# Reading a nanobody interface on ribosomal protein eL14

The target is the archaeal large ribosomal subunit protein eL14: MKVYDVGRICVKTSGREAGLKCVIVDIIDDNFVLVTGPKSVSGVKRRRANIRHLEPLEYKISISKGASDEEVKAALEKAGLIEFMKEKVKPTVSTTFV

The starting binder is a nanobody (VHH): QVQLQESGGGLVQAGGSLRLSCAASGNISNIFIMGWYRQAPGKEREFVASISRKGGTLYADSVKGRFTISRDNAKNTVYLQMNSLKPEDTAVYYCAVWSRERGSKRIWERYWGQGTQVTVSS

The predicted pose of the binder on its target:
Amino acid sequence: MKVYDVGRICVKTSGREAGLKCVIVDIIDDNFVLVTGPKSVSGVKRRRANIRHLEPLEYKISISKGASDEEVKAALEKAGLIEFMKEKVKPTVSTTFV
Amino acid sequence: QVQLQESGGGLVQAGGSLRLSCAASGNISNIFIMGWYRQAPGKEREFVASISRKGGTLYADSVKGRFTISRDNAKNTVYLQMNSLKPEDTAVYYCAVWSRERGSKRIWERYWGQGTQVTVSS
């Protein structure tokens, strides 16, 4: 079962940003979440995203709902995930989440 | 091609401690993240802790303050110090790593160990 919650790290699966990693920072509704790379880290701009275009990973960082890009970057640094976030993933690469 | 060898599991009374070890071998130059997962009977495998090669850590909420992950980069070994153990910590504990193979455009492959049983009696 995939979990799209605040702090979840995801891979974008479609569009110009396909393969890039991002963090869920807020839940908008059943289909849409707010994500950020942040842009300075993974290149993903802070924007709404359809969960069908996001593949969640097992990593969940501790952030507040609506966390700023700076707060997200700091949490990624603390978790040691900055370099993980910078790597691009092929759009068709699947990861299993538990 | 990464091989993982876990050790350190066993039976311990509640309140006790155990230290798990996992040594990585094979094509280890591209290991980015090492971590621990666990699976209790009848439950899905869950994330416990991870450590990056620069030492950044992440813990599941259920183990924060009780478990400490560390790694010895020279030995390519990750450790899980488990203190204040509770019966709900009973599970098979799996070591896992994210690694990119040399020359590969794929970002990461996850490799799993065989698992080691941890049983916490009340």

The site spans the target's strand residues Lys21 and Tyr59, the neighboring loop residues Leu57 and Glu58, and a stretch of helix and loop from Ala79 to Lys90. Numbering is sequential along each chain, with no antibody scheme.

Structures and outcomes here are computed, so every statement about binding is a prediction and none is a measurement. Each mutant edits the binder and is compared with the template, the best design so far.

## CDR3 and the edge of CDR2

Problem: What does changing glutamate 109 to alanine in CDR3 do?

Solution: Predicted affinity falls. Glu109 has no steady target contact, and Ala109 only grazes target Lys90. The binder adopts a different pose, but the local contacts do not explain the loss.

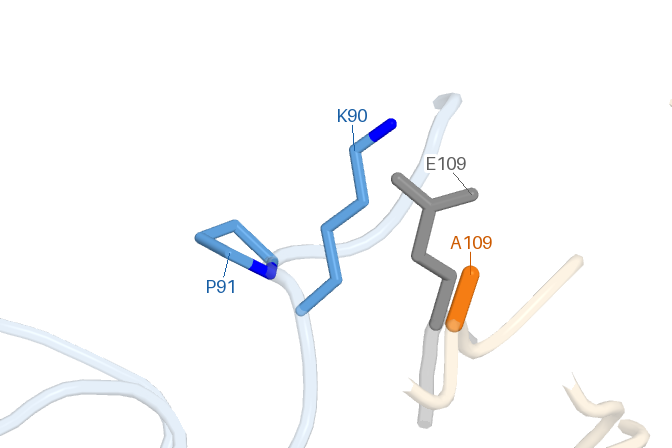
Glutamate 109 to alanine near target Lys90 and Pro91, with the old side chain gray, the new one orange and target residues blue. Only one of the repeated predictions is pictured each time, with dashes for its possible hydrogen bonds; the description keeps to bonds found in a majority of the models.

Problem: How does serine 52 to lysine in CDR2 fare?

Solution: It ranks far worse, with no reliable pose. Ser52 rests against target Gly80, where a long, charged side chain probably lacks room.

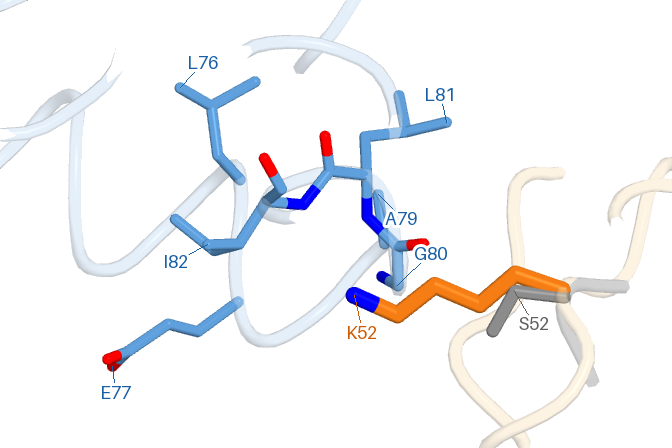
Serine 52 to lysine, overlaid near target Ala79, Gly80 and Leu81.

## Across the binding loops

Problem: What about phenylalanine 32 to leucine, glycine 56 to serine and arginine 110 to lysine together?

Solution: Predicted affinity drops sharply, and the pose becomes uncertain. In the template, CDR1's Phe32 packs against target Glu83, CDR2's Gly56 skims target residues 78 to 80, and CDR3's Arg110 forms a salt bridge with target Glu58. No single edit can be blamed.

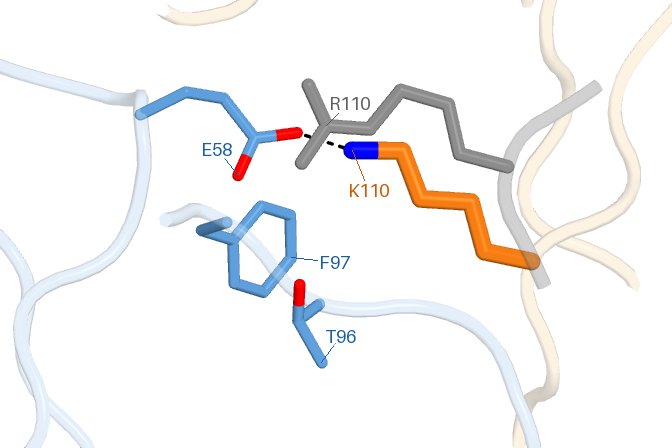
Arginine 110 to lysine beside target Glu58, Thr96 and Phe97.

Problem: And phenylalanine 32 to leucine with leucine 58 to isoleucine and tryptophan 108 to isoleucine?

Solution: This mutant ranks better and becomes the template. Leu32 reaches target Glu87 as well as Glu83. In CDR2, Ile58 keeps target Tyr59 and trades its other neighbors for Leu81.

In CDR3, Ile108 retains the tryptophan's packing on target Phe84 and Glu87, adds Val89, and makes backbone hydrogen bonds with Lys88 and Lys90. A smaller side chain may let the backbones approach, though the edits share the credit. Binder Arg53 also gains a salt bridge to target Glu83, and binder Glu101 meets target Lys90.

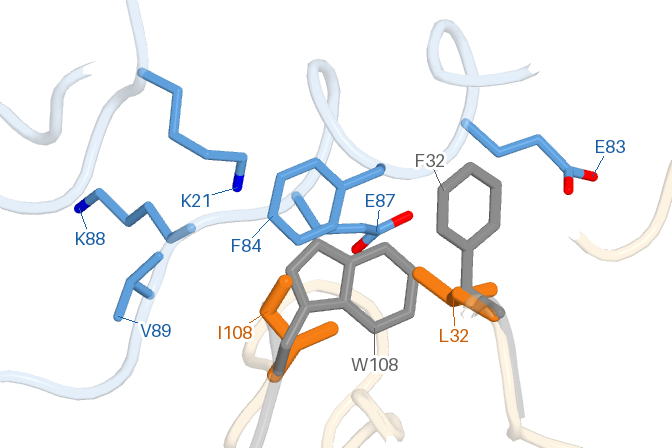
Tryptophan 108 to isoleucine and phenylalanine 32 to leucine, with target Glu83, Phe84, Glu87 and Val89.

Problem: What follows from glycine 56 to arginine, arginine 106 to tyrosine and isoleucine 108 to tryptophan?

Solution: The ranking is far worse, and no convincing pose emerges. Binder Arg106 and Ile108 both bond to the backbone of the target's loop around Lys88. Aromatic rings could disturb that pairing, but the edit at 56 may matter too.

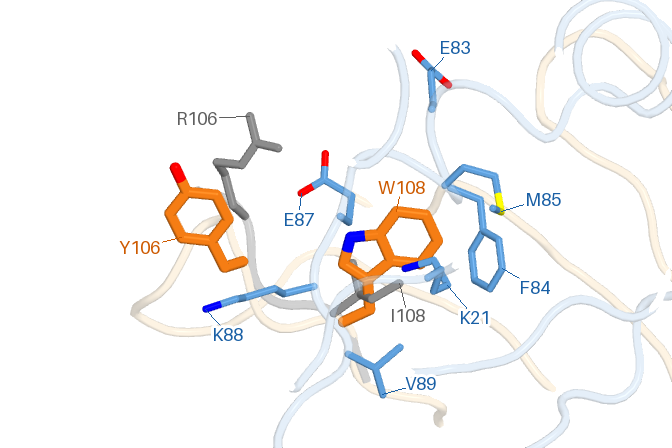
Isoleucine 108 to tryptophan and arginine 106 to tyrosine, overlaid near target Phe84, Glu87 and Lys88.

Problem: What does glycine 56 to asparagine do alone?

Solution: Predicted affinity falls steeply, leaving no dependable pose. Gly56 only brushes target Lys78, Ala79 and Gly80. There may be no space for a side chain, or CDR2 may need glycine's backbone flexibility.

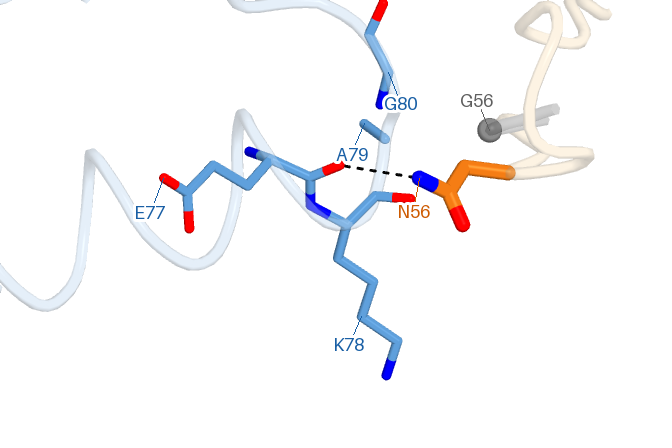
Glycine 56 to asparagine beside target Lys78, Ala79 and Gly80.

Problem: How do isoleucine 33 to phenylalanine, arginine 100 to asparagine and arginine 106 to tryptophan combine?

Solution: They rank far worse, without a settled pose. Binder Ile33 sits against target Tyr59 and Phe84, where a ring may crowd. Asn100 cannot replace Arg100's salt bridge to target Glu87, and Trp106 alters a residue bonded to the target's backbone. Any of these could contribute.

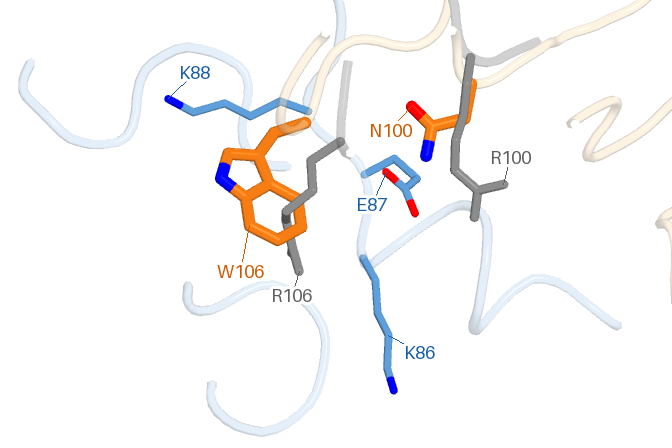
Arginine 106 to tryptophan and arginine 100 to asparagine, overlaid near target Lys86, Glu87 and Lys88.

## Around the target's Phe84, Tyr59 and Glu58

Problem: What happens on changing isoleucine 108 to aspartate?

Solution: Predicted affinity is much lower. Asp108 gains a salt bridge to target Lys21, but gives up the packing on Phe84, Glu87 and Val89 and the backbone bond to Lys90. It also puts a negative charge near target Glu87. The new ion pair apparently cannot repay those costs.

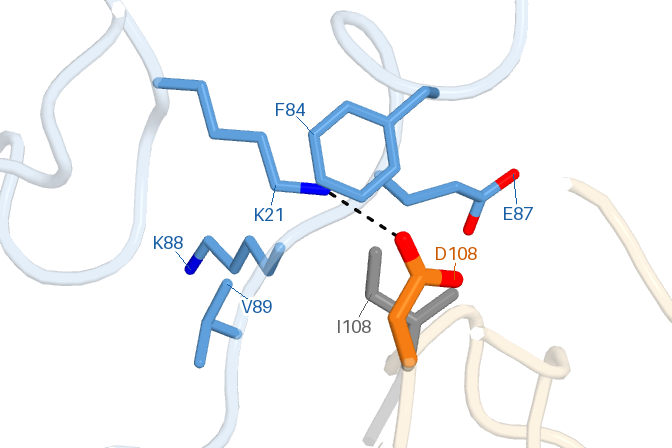
Isoleucine 108 to aspartate among target Lys21, Phe84, Glu87 and Val89.

Problem: What about arginine 53 to leucine, arginine 100 to lysine and isoleucine 108 to lysine?

Solution: This mutant ranks far worse and has no trustworthy pose. Leu53 cannot form the salt bridge to target Glu83, Lys100 changes the partner of target Glu87, and Lys108 brings charge to a largely nonpolar patch. Their effects cannot be separated.

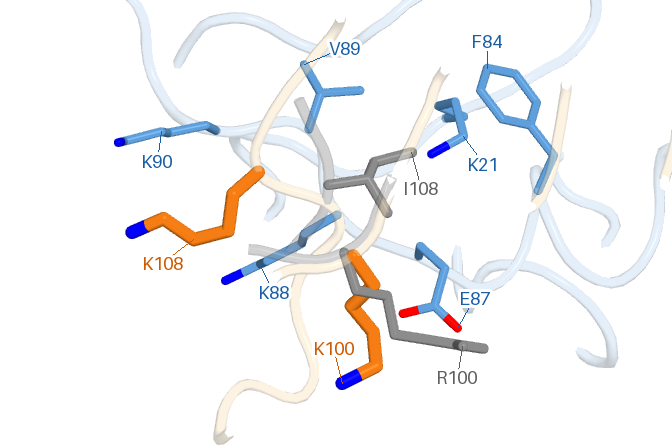
Isoleucine 108 to lysine and arginine 100 to lysine, overlaid near target Phe84, Glu87 and Val89.

Problem: How do serine 50 to valine, glycine 56 to valine and glutamate 101 to aspartate fare?

Solution: Predicted affinity plunges, and the pose is unresolved. Binder Ser50 lightly touches target Tyr59, while Glu101 forms a salt bridge with target Lys90 that a shorter acid might miss. Replacing Gly56 is a plausible cause, given the asparagine result.

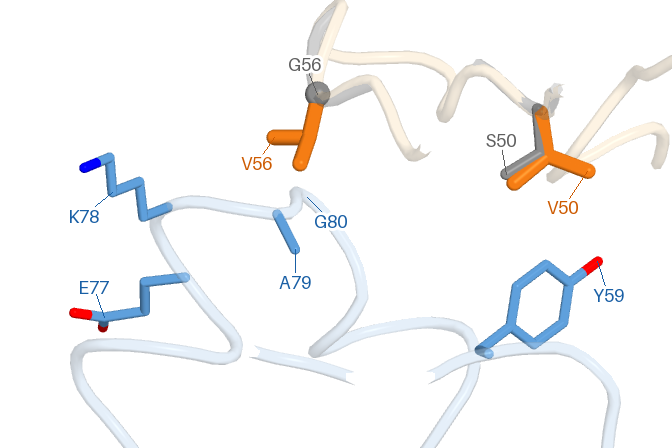
Glycine 56 to valine and serine 50 to valine, overlaid near target Tyr59, Ala79 and Gly80.

Problem: What is the effect of arginine 110 to leucine?

Solution: It ranks far worse, with no credible pose. Leucine cannot make the salt bridge to target Glu58, suggesting that this charge pair anchors the binder.

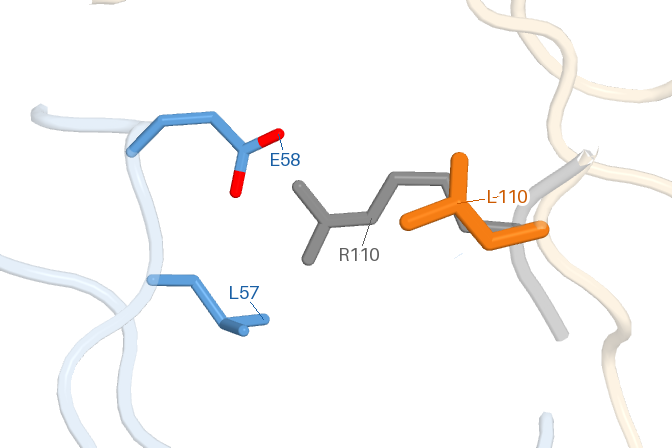
Arginine 110 to leucine, overlaid near target Leu57 and Glu58.

Problem: And isoleucine 33 to glycine?

Solution: Predicted affinity falls a long way, and the placement becomes unreliable. Removing the side chain that lies against target Tyr59 and Phe84 probably leaves a hole in the hydrophobic center of the interface.

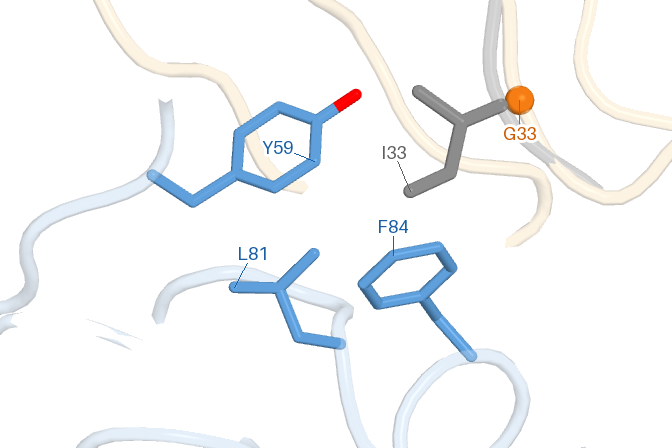
Isoleucine 33 to glycine, overlaid near target Tyr59, Leu81 and Phe84.

Problem: What does isoleucine 108 to leucine change?

Solution: The ranking holds about level, so the template keeps Ile108. Leucine preserves packing on target Phe84 and Glu87 and the backbone bond to Lys88, but loses Val89 and Lys90. New packing of binder Tyr37, Arg110 and Trp112 against target Phe97 may compensate.

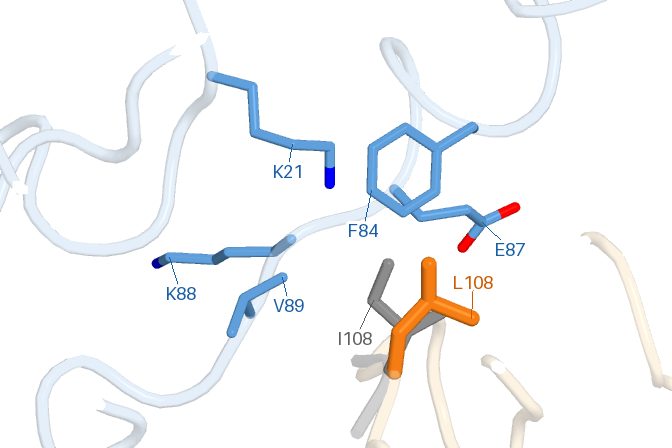
Isoleucine 108 to leucine beside target Phe84, Glu87 and Val89.

## Along the target's Ala79 to Lys90 stretch

Problem: How does serine 52 to asparagine fare?

Solution: Predicted affinity rises, and Asn52 joins the template. Serine hydrogen-bonds to the backbone of target Gly80, whereas asparagine bonds to both Ala79 and Gly80. Its amide seems to reach further without lysine's length or charge. Binder Lys54 also settles against target Gly80.

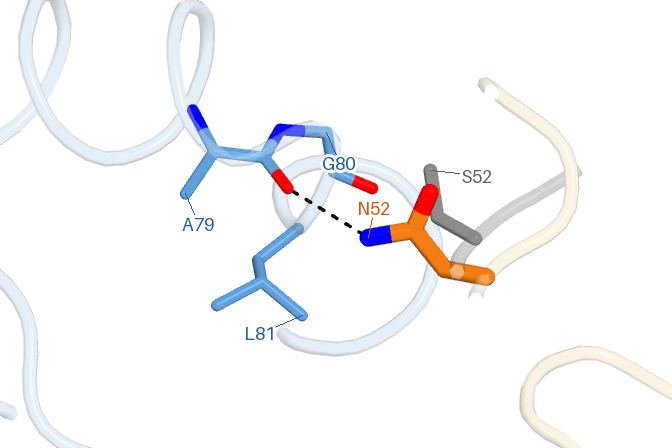
Serine 52 to asparagine beside target Ala79, Gly80 and Leu81.

Problem: What comes of isoleucine 108 to threonine?

Solution: It ranks far worse. Thr108 keeps the backbone bonds to target Lys88 and Lys90 and adds a bond to Lys88, yet no longer packs on Phe84 or Val89. Binder Glu101 also loses its packing on target Lys90. Hydrogen bonds seem a poor substitute for nonpolar bulk here.

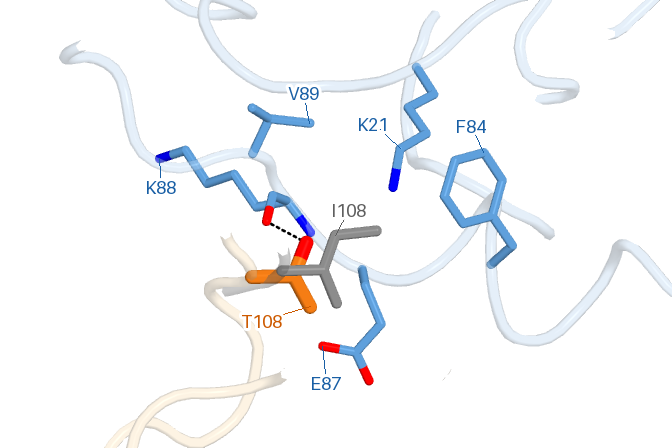
Isoleucine 108 to threonine beside target Phe84, Lys88 and Val89.

Problem: What about leucine 32 to tyrosine?

Solution: Predicted affinity is essentially unchanged, and Leu32 stays. Tyrosine adds packing on target Phe84 and a hydrogen bond to Glu87. However, binder Asn52 loses its bond to target Gly80, and binder Arg100 loses a salt bridge to Glu83 and packing on Glu87. The gains and losses may cancel.

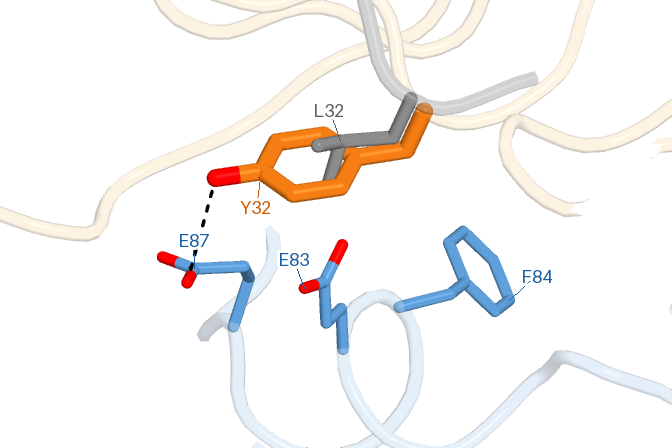
Leucine 32 to tyrosine beside target Glu83, Phe84 and Glu87.

Problem: How do serine 29 to aspartate, asparagine 30 to lysine and arginine 53 to aspartate combine?

Solution: They rank better, and all enter the template. CDR1 positions 29 and 30 have no steady target contact before or after. Asp53 gives up arginine's salt bridge to target Glu83 and only grazes Gly80 and Glu83. Binder Asn52 gains packing on target Leu81, while binder Arg100 and Glu101 lose salt bridges to target Glu83 and Lys90, respectively. These contacts do not explain the improvement.

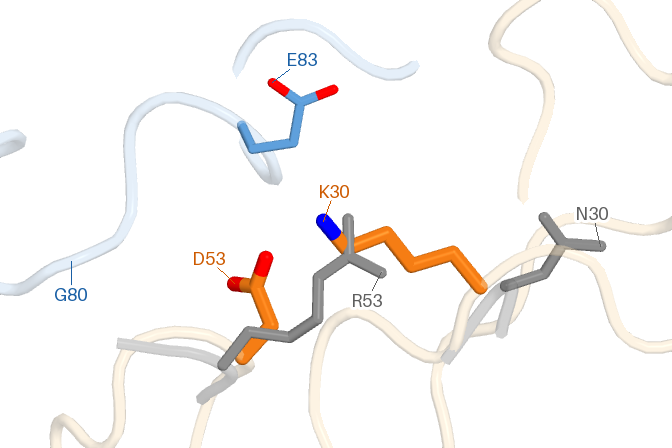
Arginine 53 to aspartate and asparagine 30 to lysine, with target Gly80 and Glu83.

Problem: What follows from asparagine 52 to threonine, tryptophan 98 to tyrosine and lysine 105 to glycine?

Solution: Predicted affinity drops heavily. Thr52 keeps the bond to target Gly80 but loses the one to Ala79. In CDR3, Tyr98 still packs on target Tyr59, Phe84 and Val89, but lacks tryptophan's contact with Leu57 and hydrogen bond to Tyr59. Position 105 makes no steady contact either way, though glycine could loosen the loop. The cause remains unassigned.

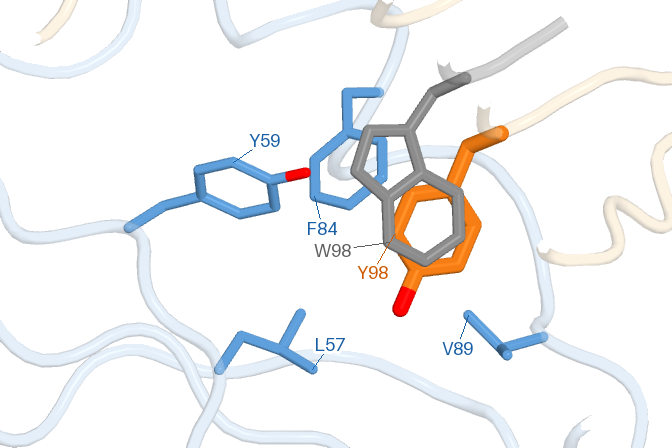
Tryptophan 98 to tyrosine among target Leu57, Tyr59, Phe84 and Val89.

## The whole interface

The best design overall is: QVQLQESGGGLVQAGGSLRLSCAASGNIDKILIMGWYRQAPGKEREFVASINDKGGTIYADSVKGRFTISRDNAKNTVYLQMNSLKPEDTAVYYCAVWSRERGSKRIIERYWGQGTQVTVSS

It carries Asp29, Lys30, Leu32, Asn52, Asp53, Ile58 and Ile108, ranks far better than the start, and has a confidently predicted interface.

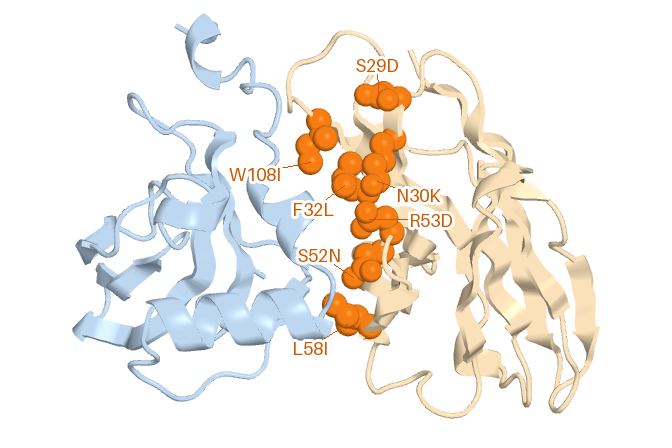
The final complex, with the target pale blue, the binder pale orange and side chains that differ from the start as orange spheres.

The predictions favor a hydrophobic center, with binder Ile33, Trp98 and Ile108 covering the target's Tyr59, Phe84 and Val89 patch. Isoleucine or leucine suits position 108, whose backbone pairs with the target's loop at Lys88. Leucine and tyrosine serve about equally at 32.

Around that center, they favor positive side chains facing the target's acids: binder Arg110 at Glu58, supported by framework Tyr37, and binder Arg100 and Arg106 at Glu87. Binder Glu109 is worth keeping, and in the final model it pairs with target Lys90. In CDR2, they favor asparagine at 52 to bond with the backbone of target Ala79 and Gly80, and glycine at 56.

They argue against lysine at 52, a side chain at 56, a small polar or acidic residue at 108, and stripping away the bulk at 33 or the charge at 110.